Reading antibody mutations against an acetyltransferase domain

The target is a maltose/galactoside acetyltransferase domain-containing protein from Cyanophyceae.

Target sequence: MMEKTEKQKMLAGELYSYEDPELIAENKQAYRILRKYNLTTEEEQDLRYEIITELFGQVGKKVNIVPPFYCDYGKNIYVGENLFINFGCVILDCNTCSYW

Starting antibody Fv, heavy chain (HC) and light chain (LC), each numbered sequentially: VH: QVQLVQSGAEVKKPGASVKVSCKASGYNFDDYKHSWVRQAPGQGIEWMGWIFPRIRLTNYAQKVQGRVTMTTDRSTSTAYMDLRSLRSDDTAVYYCARIPLRDYKDDDYHDSMDVWGQGTTVTVSS VL: DVVMTQSPLSLPVTLGQPASISCRSSQSVLESNVNTPLNWFQQRPGQSPRRLIYKVSNRASGVPDRFSGSGSGTDFTLKISRVEAEDVGFYYCMQRHTNEYTFGGGTKVEIK

Structure prediction before any mutation:
């Protein structure tokens, strides 16, 4: 049986090392994206949506997230349509997070 | 007319660098991501990364991470791909393509490459 | 990592007959972009790729209606109802998975 990577362990809800190089790289990329997202303005709604679609694993239409927003990875977050998230939300997505 | 025009063919030795340009016209350069892909002779298409000029966000494919830098000159509507430490297996045709923004009101995820440049042949040989 | 598997790799077809190309993603449904559309590209001999199909089944501008796309989940199909001489070339599927764009290995369509 092939040994699980630390990312595979994390997503399976198992004990894992957050200092794994792959997880560190994904976390750093999420922080770079979030920094740019949190500097956007209310006049930049299409830009906000584009950035969120790059950050999350899946995003439905008409998703609106008011900055500031924070998460660990972003790619483990899956959202459906018509979601509104008010300012100051934090999602610690060390496992798959789904919202409809 | 929406158009992407790339720089000319390059011949390089192993260990050198190459910088390919992609000049956009007919649309607002800042409102699209600009992707780079490559196709080795007789092979399929491999994605290398994209750059979103408006916010200077880049995303590089794992296989080329550390060797590639993607930049833009917004004043000339030109994207650049700089590939360093060239090896013979970097011999390929390099394409730029634009990626439309997603429409948040619709399920139309324009996660696609709708306009392509003509390609730039890079040959790496000793 | 995610693999997009196309079949067949080579597809000789008689002019005027239908052709069908399969594309399968190795990624699970939850991770495989329930909302990330599947694309098809055509590369004629000596040319750059061009978009044929986006969002699984939508034809790009200028694409003849003999091309159609279908599928869901991890399995997708491109059909050409009546192959014409100009349809010779390579066909690639593409999908975004997480942080990367992945192309299928390609299918060569040729006239026998």
């Amino acid at each position: 049986m092939m040994e699980k990577t630390e990312k595979q362990k994390m997503l399976a809800g198992e004990l894992y090392s957050y200092e794994d190089p792959e997880l560190i790289a994904e976390n750093k990329q999420a922080y770079r994206i979030l920094r740019k997202y949190n500097l956007t303005t209310e006049e930049e709604q299409d830009l906000r949506y584009e950035i969120i679609t790059e950050l999350f694993g899946q995003v439905g239409k008409k998703v609106n997230i008011v900055p500031p927003f924070y998460c660990d990875y972003g790619k483990n977050i899956y959202v459906g349509e018509n979601l509104f998230i008010n300012f100051g939300c934090v999602i610690l997505d060390c496992n798959t997070c789904s919202y409809w | 007319q929406v158009q992407l025009v790339q720089s000319g063919a390059e011949v390089k030795k192993p260990g050198a660098s190459v910088k390919v340009s992609c000049k956009a016209s007919g649309y607002n350069f800042d409102d699209y991501k600009h992707s780079w892909v490559r196709q080795a002779p007789g092979q399929g298409i491999e994605w290398m990364g994209w750059i979103f000029p408006r916010i200077r966000l880049t995303n590089y494919a794992q296989k080329v991470q550390g060797r590639v830098t993607m930049t833009t000159d917004r004043s000339t509507s030109t994207a650049y791909m700089d590939l360093r430490s060239l090896r013979s297996d970097d011999t390929a045709v390099y394409y730029c393509a634009r990626i439309p923004l997603r429409d948040y009101k619709d399920d139309d995820y324009h996660d696609s490459m709708d306009v392509w440049g003509q390609g730039t042949t890079v040959t790496v040989s000793s | 990592d995610v693999v997009m598997t196309q079949s067949p790799l080579s597809l000789p077809v008689t002019l005027g007959q239908p052709a069908s190309i399969s594309c399968r993603s190795s990624q699970s449904v939850l991770e495989s972009n329930v909302n990330t559309p599947l694309n098809w590209f055509q590369q004629r001999p000596g040319q750059s790729p061009r978009r044929l199909i986006y969002k699984v089944s939508n034809r790009a501008s200028g694409v003849p209606d003999r091309f159609s796309g279908s599928g869901s989940g991890t399995d997708f199909t491109l059909k050409i109802s009546r192959v014409e001489a100009e349809d010779v070339g390579f066909y690639y599927c593409m999908q975004r998975h997480t942080n990367e764009y992945t192309f299928g290995g390609g299918t060569k369509v040729e006239i026998k």

Every structure and every binding outcome below is computed from models, not measured, so read each one as a prediction.

1. The first variant joins HC D107V + LC R96E. In CDR-H3, HC D107 lies against target K61. In CDR-L3, LC R96 forms a salt bridge with target E54, though it also sits near the like-charged K75. The HC D107V + LC R96E change is predicted to hurt binding badly, and the starting design remains the current lead. The model gives no trustworthy pose for the variant, so new contacts can't be read. A likely factor is that E96 sets a negative charge against the acidic E54, but the paired mutations can't be separated.

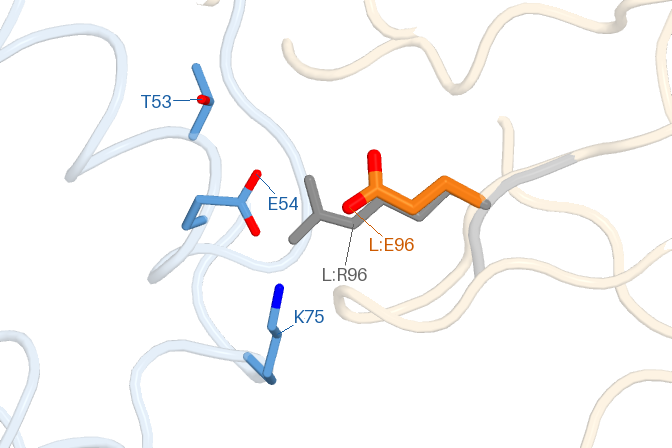
LC R96E laid onto the earlier design's pose, with the old side chain gray, the new one orange and target residues T53, E54 and K75 blue. The close-ups each come from a single predicted structure, whose polar contacts are dashed; the discussion ignores those that don't recur across predictions.

2. Next comes HC L101N + HC Y104N + LC N35P. HC L101 packs against target E50. HC Y104, also in CDR-H3, covers target Y49 and K62 and pairs backbone to backbone with K62. LC N35, in CDR-L1, has no steady contact. If these mutations are engineered into this binder, the target is expected to find it an unchanged partner; the lead stays. N101 only grazes E50, N104 and P35 hold nothing steady, and the whole pose shifts. HC K33 loses its salt bridge with E50 and LC R96 its own with E54, while HC L57 reaches target R32 and LC T98 hydrogen-bonds to target K7. The new contacts may offset the lost ones.

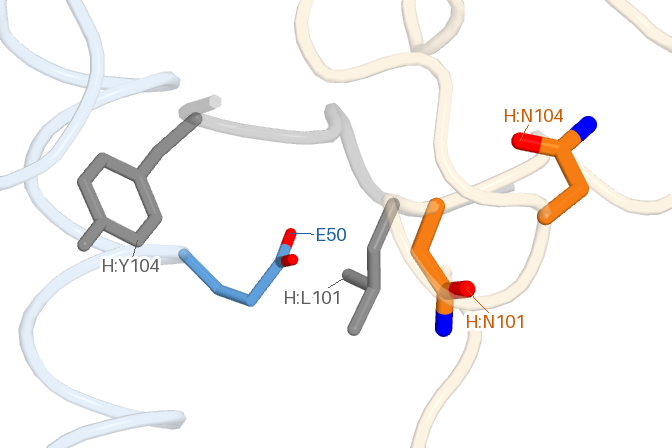
HC Y104N and HC L101N, with the old binder laid onto the new pose, near target E50.

3. This variant carries HC I55L + HC L101G + LC L30V. HC I55, in CDR-H2, packs among target K36, L47 and I51, and its backbone hydrogen-bonds to K36. HC L101 rests on E50, and LC L30 in CDR-L1 touches nothing steadily. The binder bearing these mutations underperforms the current lead by a wide margin in the predictions, and is not carried forward. No reliable pose comes back. Leucine is as greasy as isoleucine and the same size, so the earlier contacts don't explain so large a drop, nor show which mutation matters most.

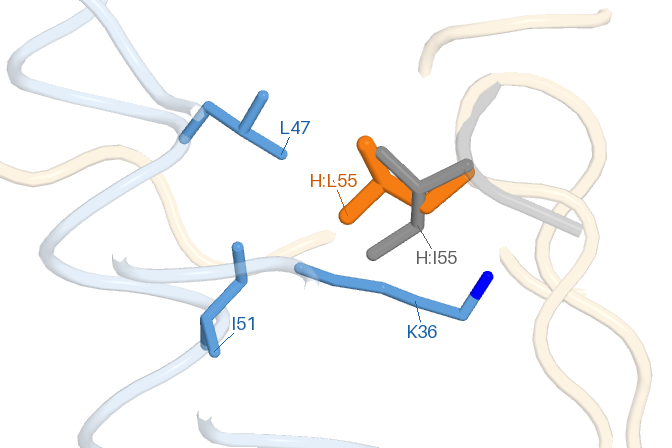
HC I55L laid onto the earlier design's pose, near target K36, L47 and I51.

4. Two light-chain mutations follow: LC L30G + LC T98F. LC L30 has no steady contact, while LC T98, in CDR-L3, packs against target K75. For this binder, LC L30G + LC T98F is predicted to hinder binding strongly, so the lead is unchanged. Again the modelled pose can't be trusted. Phenylalanine is far bulkier than threonine and may not fit here, though the glycine at 30 could share the blame.

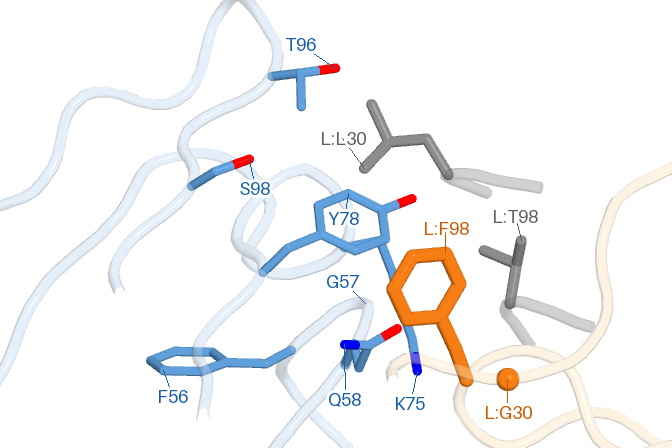
LC T98F and LC L30G laid onto the earlier design's pose, near target F56, G57, Q58, K75, Y78, T96 and S98.

5. Here the mutations are HC K33H + HC L57D + HC L101K. HC K33, in CDR-H1, makes salt bridges with target E50 and E54. HC L57, in CDR-H2, packs on target I33, and HC L101 on E50. The predicted effect of this trio on binding, judged against the current lead, is a large reduction, and the lead stands. The pose is too uncertain to list new contacts. One plausible cause is D57, which would put a charge where a greasy side chain met I33, but the variant doesn't isolate it.

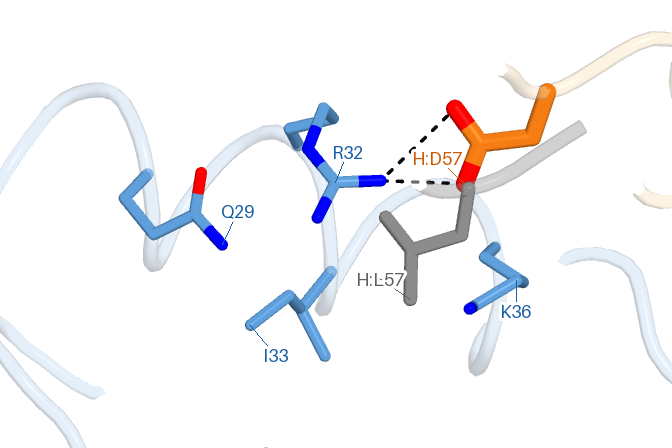
HC L57D near target Q29, R32, I33 and K36.

6. The variant HC F52K + HC D103L + HC K105Q spans two loops. HC F52, in CDR-H2, packs on target L47. In CDR-H3, HC D103 makes slight contact with target Y49, and HC K105 with K61 and K62. The HC F52K + HC D103L + HC K105Q change is predicted to hurt binding, and the lead is kept. With no dependable pose, the reason is inferred: lysine at 52 swaps an aromatic ring for a charged chain beside the greasy L47. The other two mutations may also contribute.

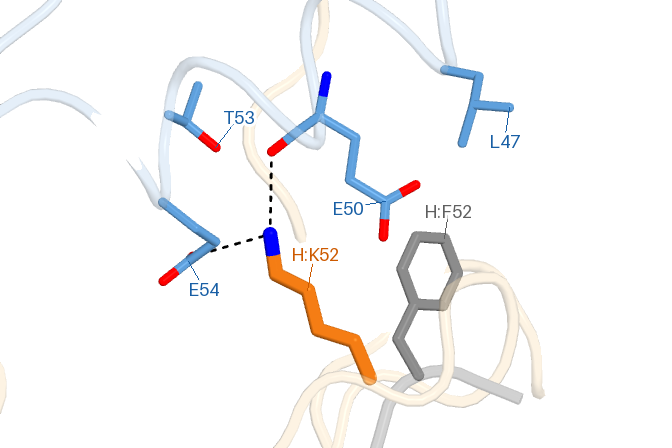
HC F52K near target L47, E50, T53 and E54.

7. The light chain changes again, with LC V34F + LC N99D. LC V34, in CDR-L1, packs on target Q58 and hydrogen-bonds to it through its backbone. LC N99, in CDR-L3, packs on K75. If LC V34F + LC N99D is engineered into this binder, the target is predicted to find it a much looser partner; the lead holds. No pose is firm enough to interpret. An acid near K75 should suit its charge, so the bulk of F34 is the likelier problem, though this is unproven.

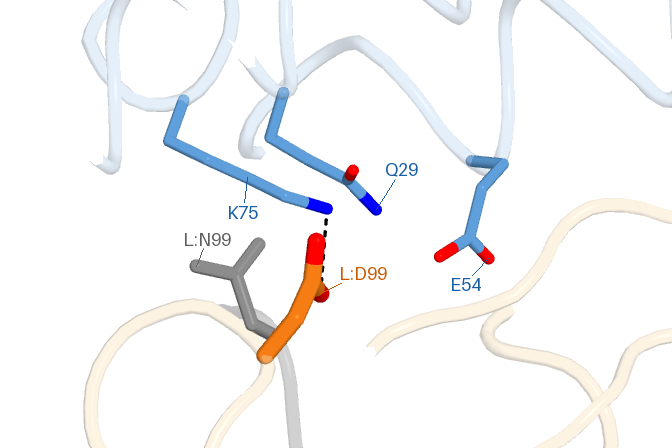
LC N99D near target Q29, E54 and K75.

8. A single mutation comes next, HC K105Y. The lysine only brushes target K61 and K62. The binder bearing HC K105Y is predicted to outperform the current lead, and it becomes the new lead. Y105 still touches those lysines only lightly, while the side chain of HC R102 gains a hydrogen bond to the backbone of target V59. Taking a positive charge away from two lysines probably relieves some repulsion.

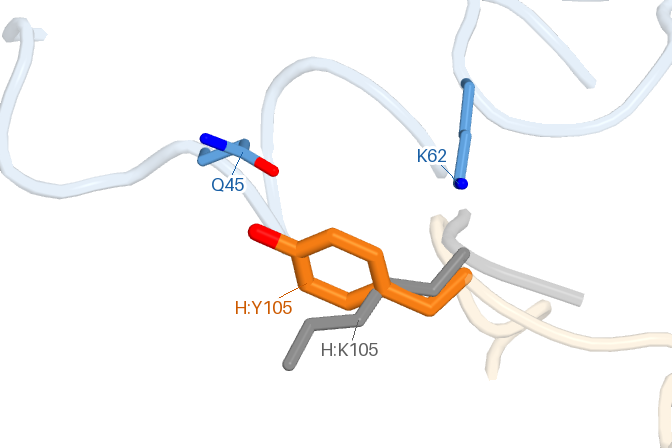
HC K105Y near target Q45 and K62.

9. On that lead, the variant adds HC R54K + HC R56G + HC D103Y. In CDR-H2, HC R54 packs on L47 and forms a salt bridge with target D46, and HC R56 skims K36. HC D103 lightly meets Y49. For this binder, HC R54K + HC R56G + HC D103Y is predicted to help binding, and all three mutations are carried forward. K54 keeps L47 but not the salt bridge, and G56 touches nothing steadily. Y103 now packs on D46, HC F52 reaches E50, and the backbone of HC Y104 hydrogen-bonds to D46. The larger Y103 surface may help, but the gain belongs to the set.

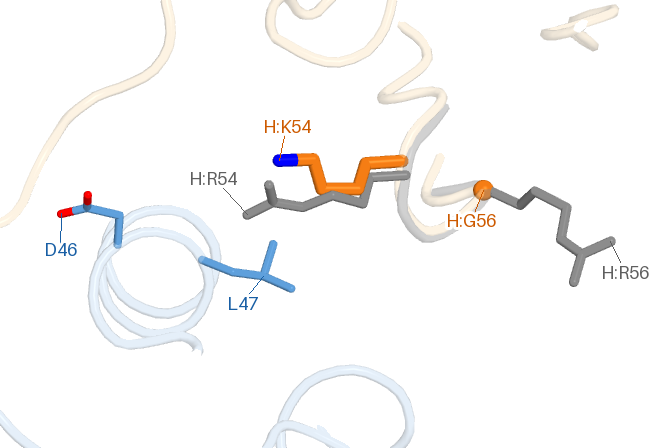
HC R54K and HC R56G near target D46 and L47.

10. Two CDR-H3 tyrosines change in HC Y103W + HC Y105H. HC Y103 packs on D46 and HC Y105 on K62. The predicted effect of HC Y103W + HC Y105H on binding, judged against the current lead, is a reduction, so both tyrosines stay. W103 still packs on D46, H105 makes only faint contact with Q45, D46 and K62, and HC F52 loses E50. Histidine's smaller ring probably covers K62 less well, though the tryptophan isn't cleared.

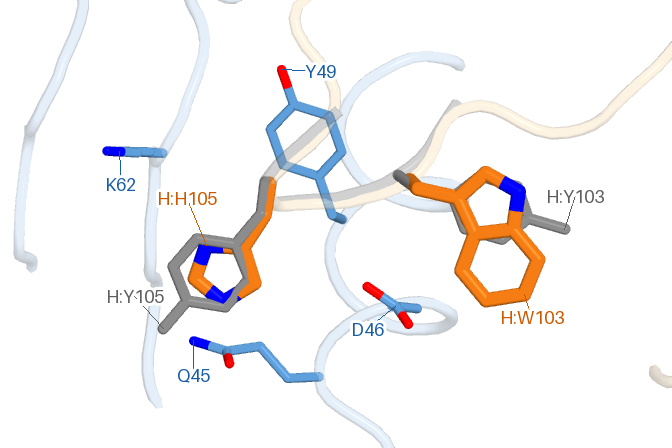
HC Y105H and HC Y103W near target Q45, D46, Y49 and K62.

11. HC Y103T tests that position alone. The tyrosine packs on D46. The HC Y103T change is predicted to hurt binding, and the lead keeps Y103. T103 still packs on D46, and HC K33 even gains packing against E54. The listed contacts therefore don't explain the loss.

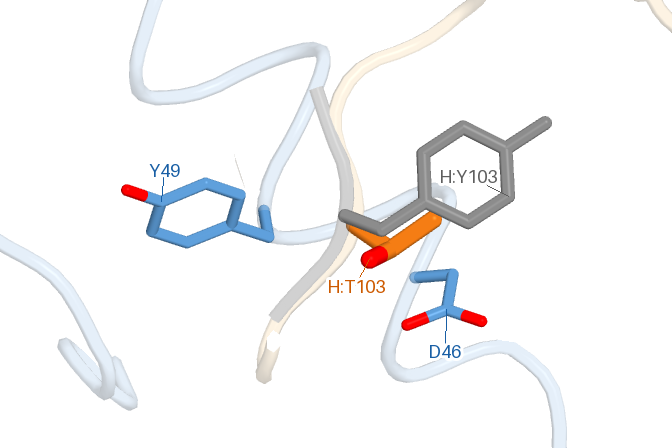
HC Y103T near target D46 and Y49.

12. The next variant is HC F52L + HC R102H + HC Y103S. HC F52 packs on L47 and E50, and HC Y103 on D46. HC R102 packs on Y49 and T53, hydrogen-bonds to T53, holds E50 through its backbone and forms a salt bridge with E54. If this trio is engineered into the binder, the target is expected to find it an unchanged partner, and the lead is retained. L52 touches L47 and E50 weakly. H102 keeps Y49, T53 and the backbone bond, and adds a hydrogen bond to E50. S103 hydrogen-bonds to D46, and HC Y105 now packs there too. The substitutes' remaining contacts may be enough to hold the balance.

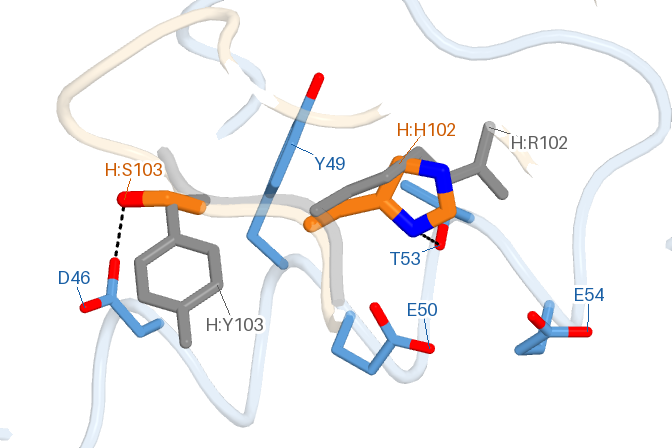
HC R102H and HC Y103S near target D46, Y49, E50, T53 and E54.

13. HC F52S isolates the CDR-H2 phenylalanine, which packs on L47 and E50. The binder bearing HC F52S is predicted to underperform the current lead, and F52 stays. S52 has no steady contact and the pose shifts. HC K54 forms a salt bridge with E50 as HC K33 gives up its own, and HC I55 loses K36. Serine is probably too small and polar to replace the ring beside L47.

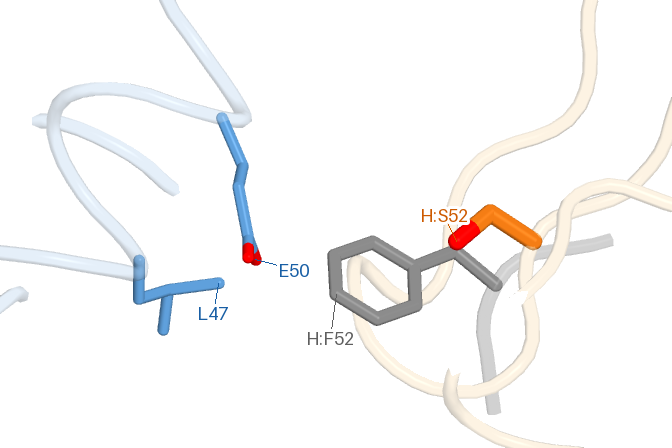
HC F52S near target L47 and E50.

14. LC R96L is another single test. The arginine forms a salt bridge with E54 while sitting near K75. For this binder, LC R96L is predicted to hinder binding, and R96 is kept. L96 finds no steady contact. Leucine has no charge to offer E54, the likely cause, and moving a positive charge away from K75 evidently doesn't make up for it in the model.

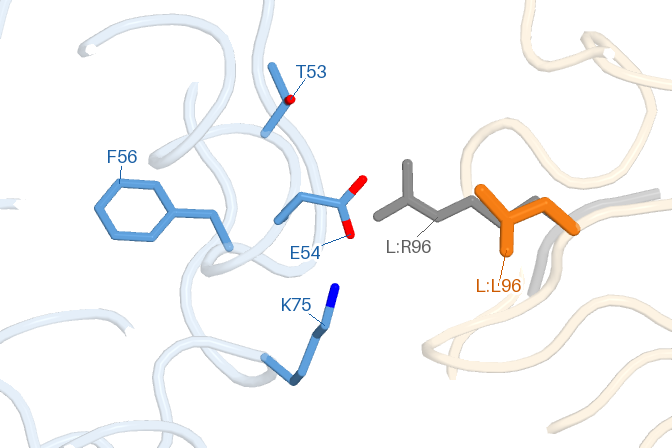
LC R96L near target T53, E54, F56 and K75.

15. CDR-L3 changes at neighboring positions in LC T98M + LC N99G. LC T98 lightly touches K75, while LC N99 packs on K75 and hydrogen-bonds to it. The predicted effect of LC T98M + LC N99G on binding, judged against the current lead, is an improvement, and this variant becomes the lead. M98 packs on target G57, K75 and Y78. G99 only grazes K75, and HC F52 loses its contact with E50. The long, greasy methionine probably more than repays what N99 gave up, but the two mutations were not tested apart.

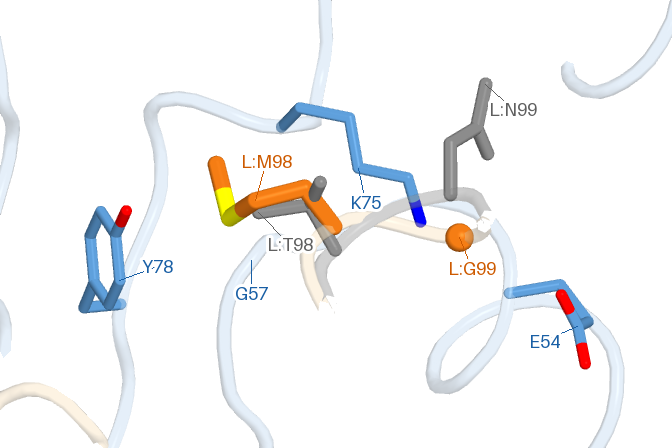
LC T98M and LC N99G near target E54, G57, K75 and Y78.

16. The heavy chain then takes HC W50Y + HC F52I + HC R102G. HC W50, in CDR-H2, packs on E54, and HC F52 on L47. HC R102 packs on Y49 and T53, hydrogen-bonds to T53, holds E50 through its backbone and makes salt bridges with E50 and E54. The HC W50Y + HC F52I + HC R102G change is predicted to hurt binding severely, and the lead is unchanged. No credible pose emerges. Glycine has no side chain to replace arginine's charge, a probable factor, though the other two mutations cloud the picture.

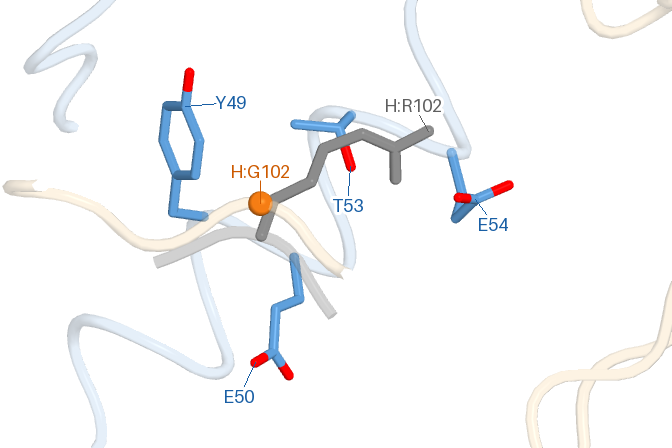
HC R102G near target Y49, E50, T53 and E54.

17. This variant combines HC Y109W + HC H110K + LC R96Y. HC Y109 and H110, in CDR-H3, have no steady contacts. The side chain of LC R96 hydrogen-bonds to the backbone of T53 and forms a salt bridge with E54. If these mutations are engineered into the binder, the target is predicted to find it an unchanged partner, and the lead remains. W109 packs on Y49 and T53, K110 touches nothing steadily, and Y96 packs on E54 and hydrogen-bonds to it. HC Y104 loses its bond to the K62 backbone. Tyrosine's polar group may partly stand in for the lost charge.

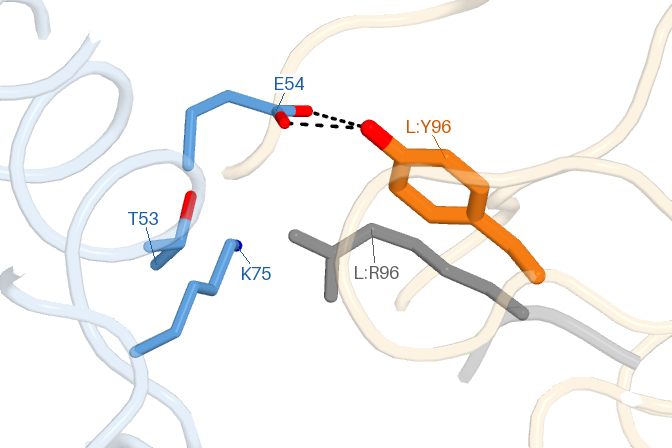
LC R96Y near target T53, E54 and K75.

18. LC L30N + LC R96Y repeats the tyrosine with a different partner. LC L30 barely meets Y78, and LC R96 has the contacts just described. The binder bearing LC L30N + LC R96Y is predicted to perform like the current lead, and does not replace it. N30 hydrogen-bonds to Q58, Y96 again packs on and hydrogen-bonds to E54, and LC V34 gains T53 and V59. In exchange, HC Y104 loses the K62 backbone and HC Y105 loses K62. These gains and losses may roughly cancel.

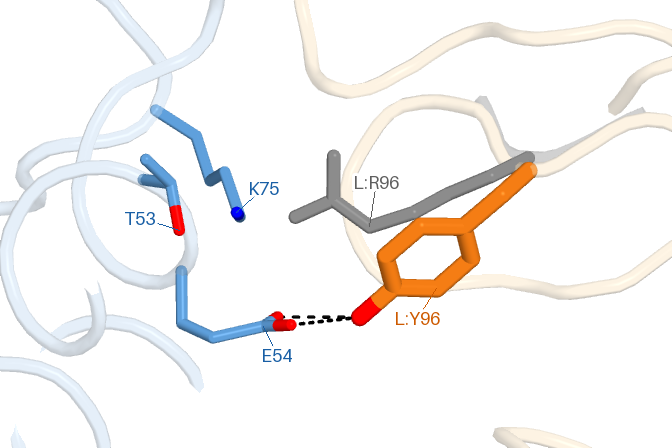
LC R96Y near target T53, E54 and K75.

The best design overall is the variant from paragraph 15, predicted to be far better than the start, with a moderately confident interface. It carries HC R54K, R56G, D103Y and K105Y, and LC T98M and N99G.

Final design, HC and LC: VH: QVQLVQSGAEVKKPGASVKVSCKASGYNFDDYKHSWVRQAPGQGIEWMGWIFPKIGLTNYAQKVQGRVTMTTDRSTSTAYMDLRSLRSDDTAVYYCARIPLRYYYDDDYHDSMDVWGQGTTVTVSS VL: DVVMTQSPLSLPVTLGQPASISCRSSQSVLESNVNTPLNWFQQRPGQSPRRLIYKVSNRASGVPDRFSGSGSGTDFTLKISRVEAEDVGFYYCMQRHMGEYTFGGGTKVEIK

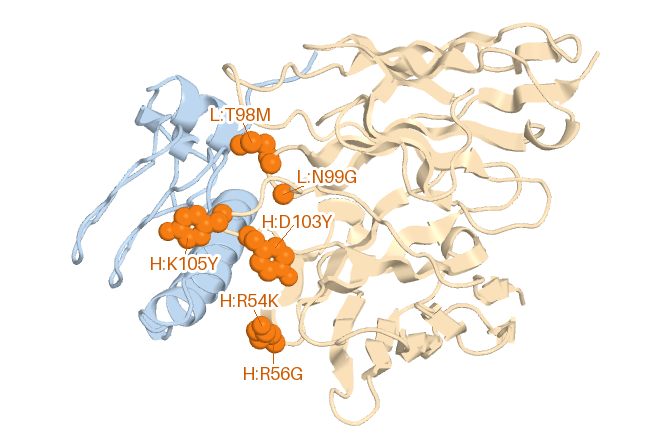
The whole final complex, target pale blue and binder pale orange, with side chains that differ from the start as orange spheres.

What this target wants from a binder, as far as the predictions go, is positive charge for its acids and greasy or aromatic surface beside them. Target E50 and E54 are met by HC K33, HC R102 and LC R96. At LC 96, the predictions favor arginine, or perhaps a tyrosine that can hydrogen-bond to E54; leucine loses ground alone, and glutamate did badly in a pair. At HC 102, histidine was tolerated within a set, while glycine appeared only in a failing one.

Beside L47, HC 52 favors a greasy side chain, ideally aromatic: serine alone is predicted to be worse, and leucine passed only in company. HC I55 and L57 supply greasy contact nearby, but their mutations were never isolated. Near K61 and K62, tyrosine at HC 105 is favored over lysine. Tyrosine at HC 103 is favored over threonine, for reasons the contacts leave open. At LC 98, methionine looks promising and phenylalanine doubtful, though each was tested with a partner.

The predictions advise against putting acids near E54, lysines near K61 and K62, or small polar residues beside L47.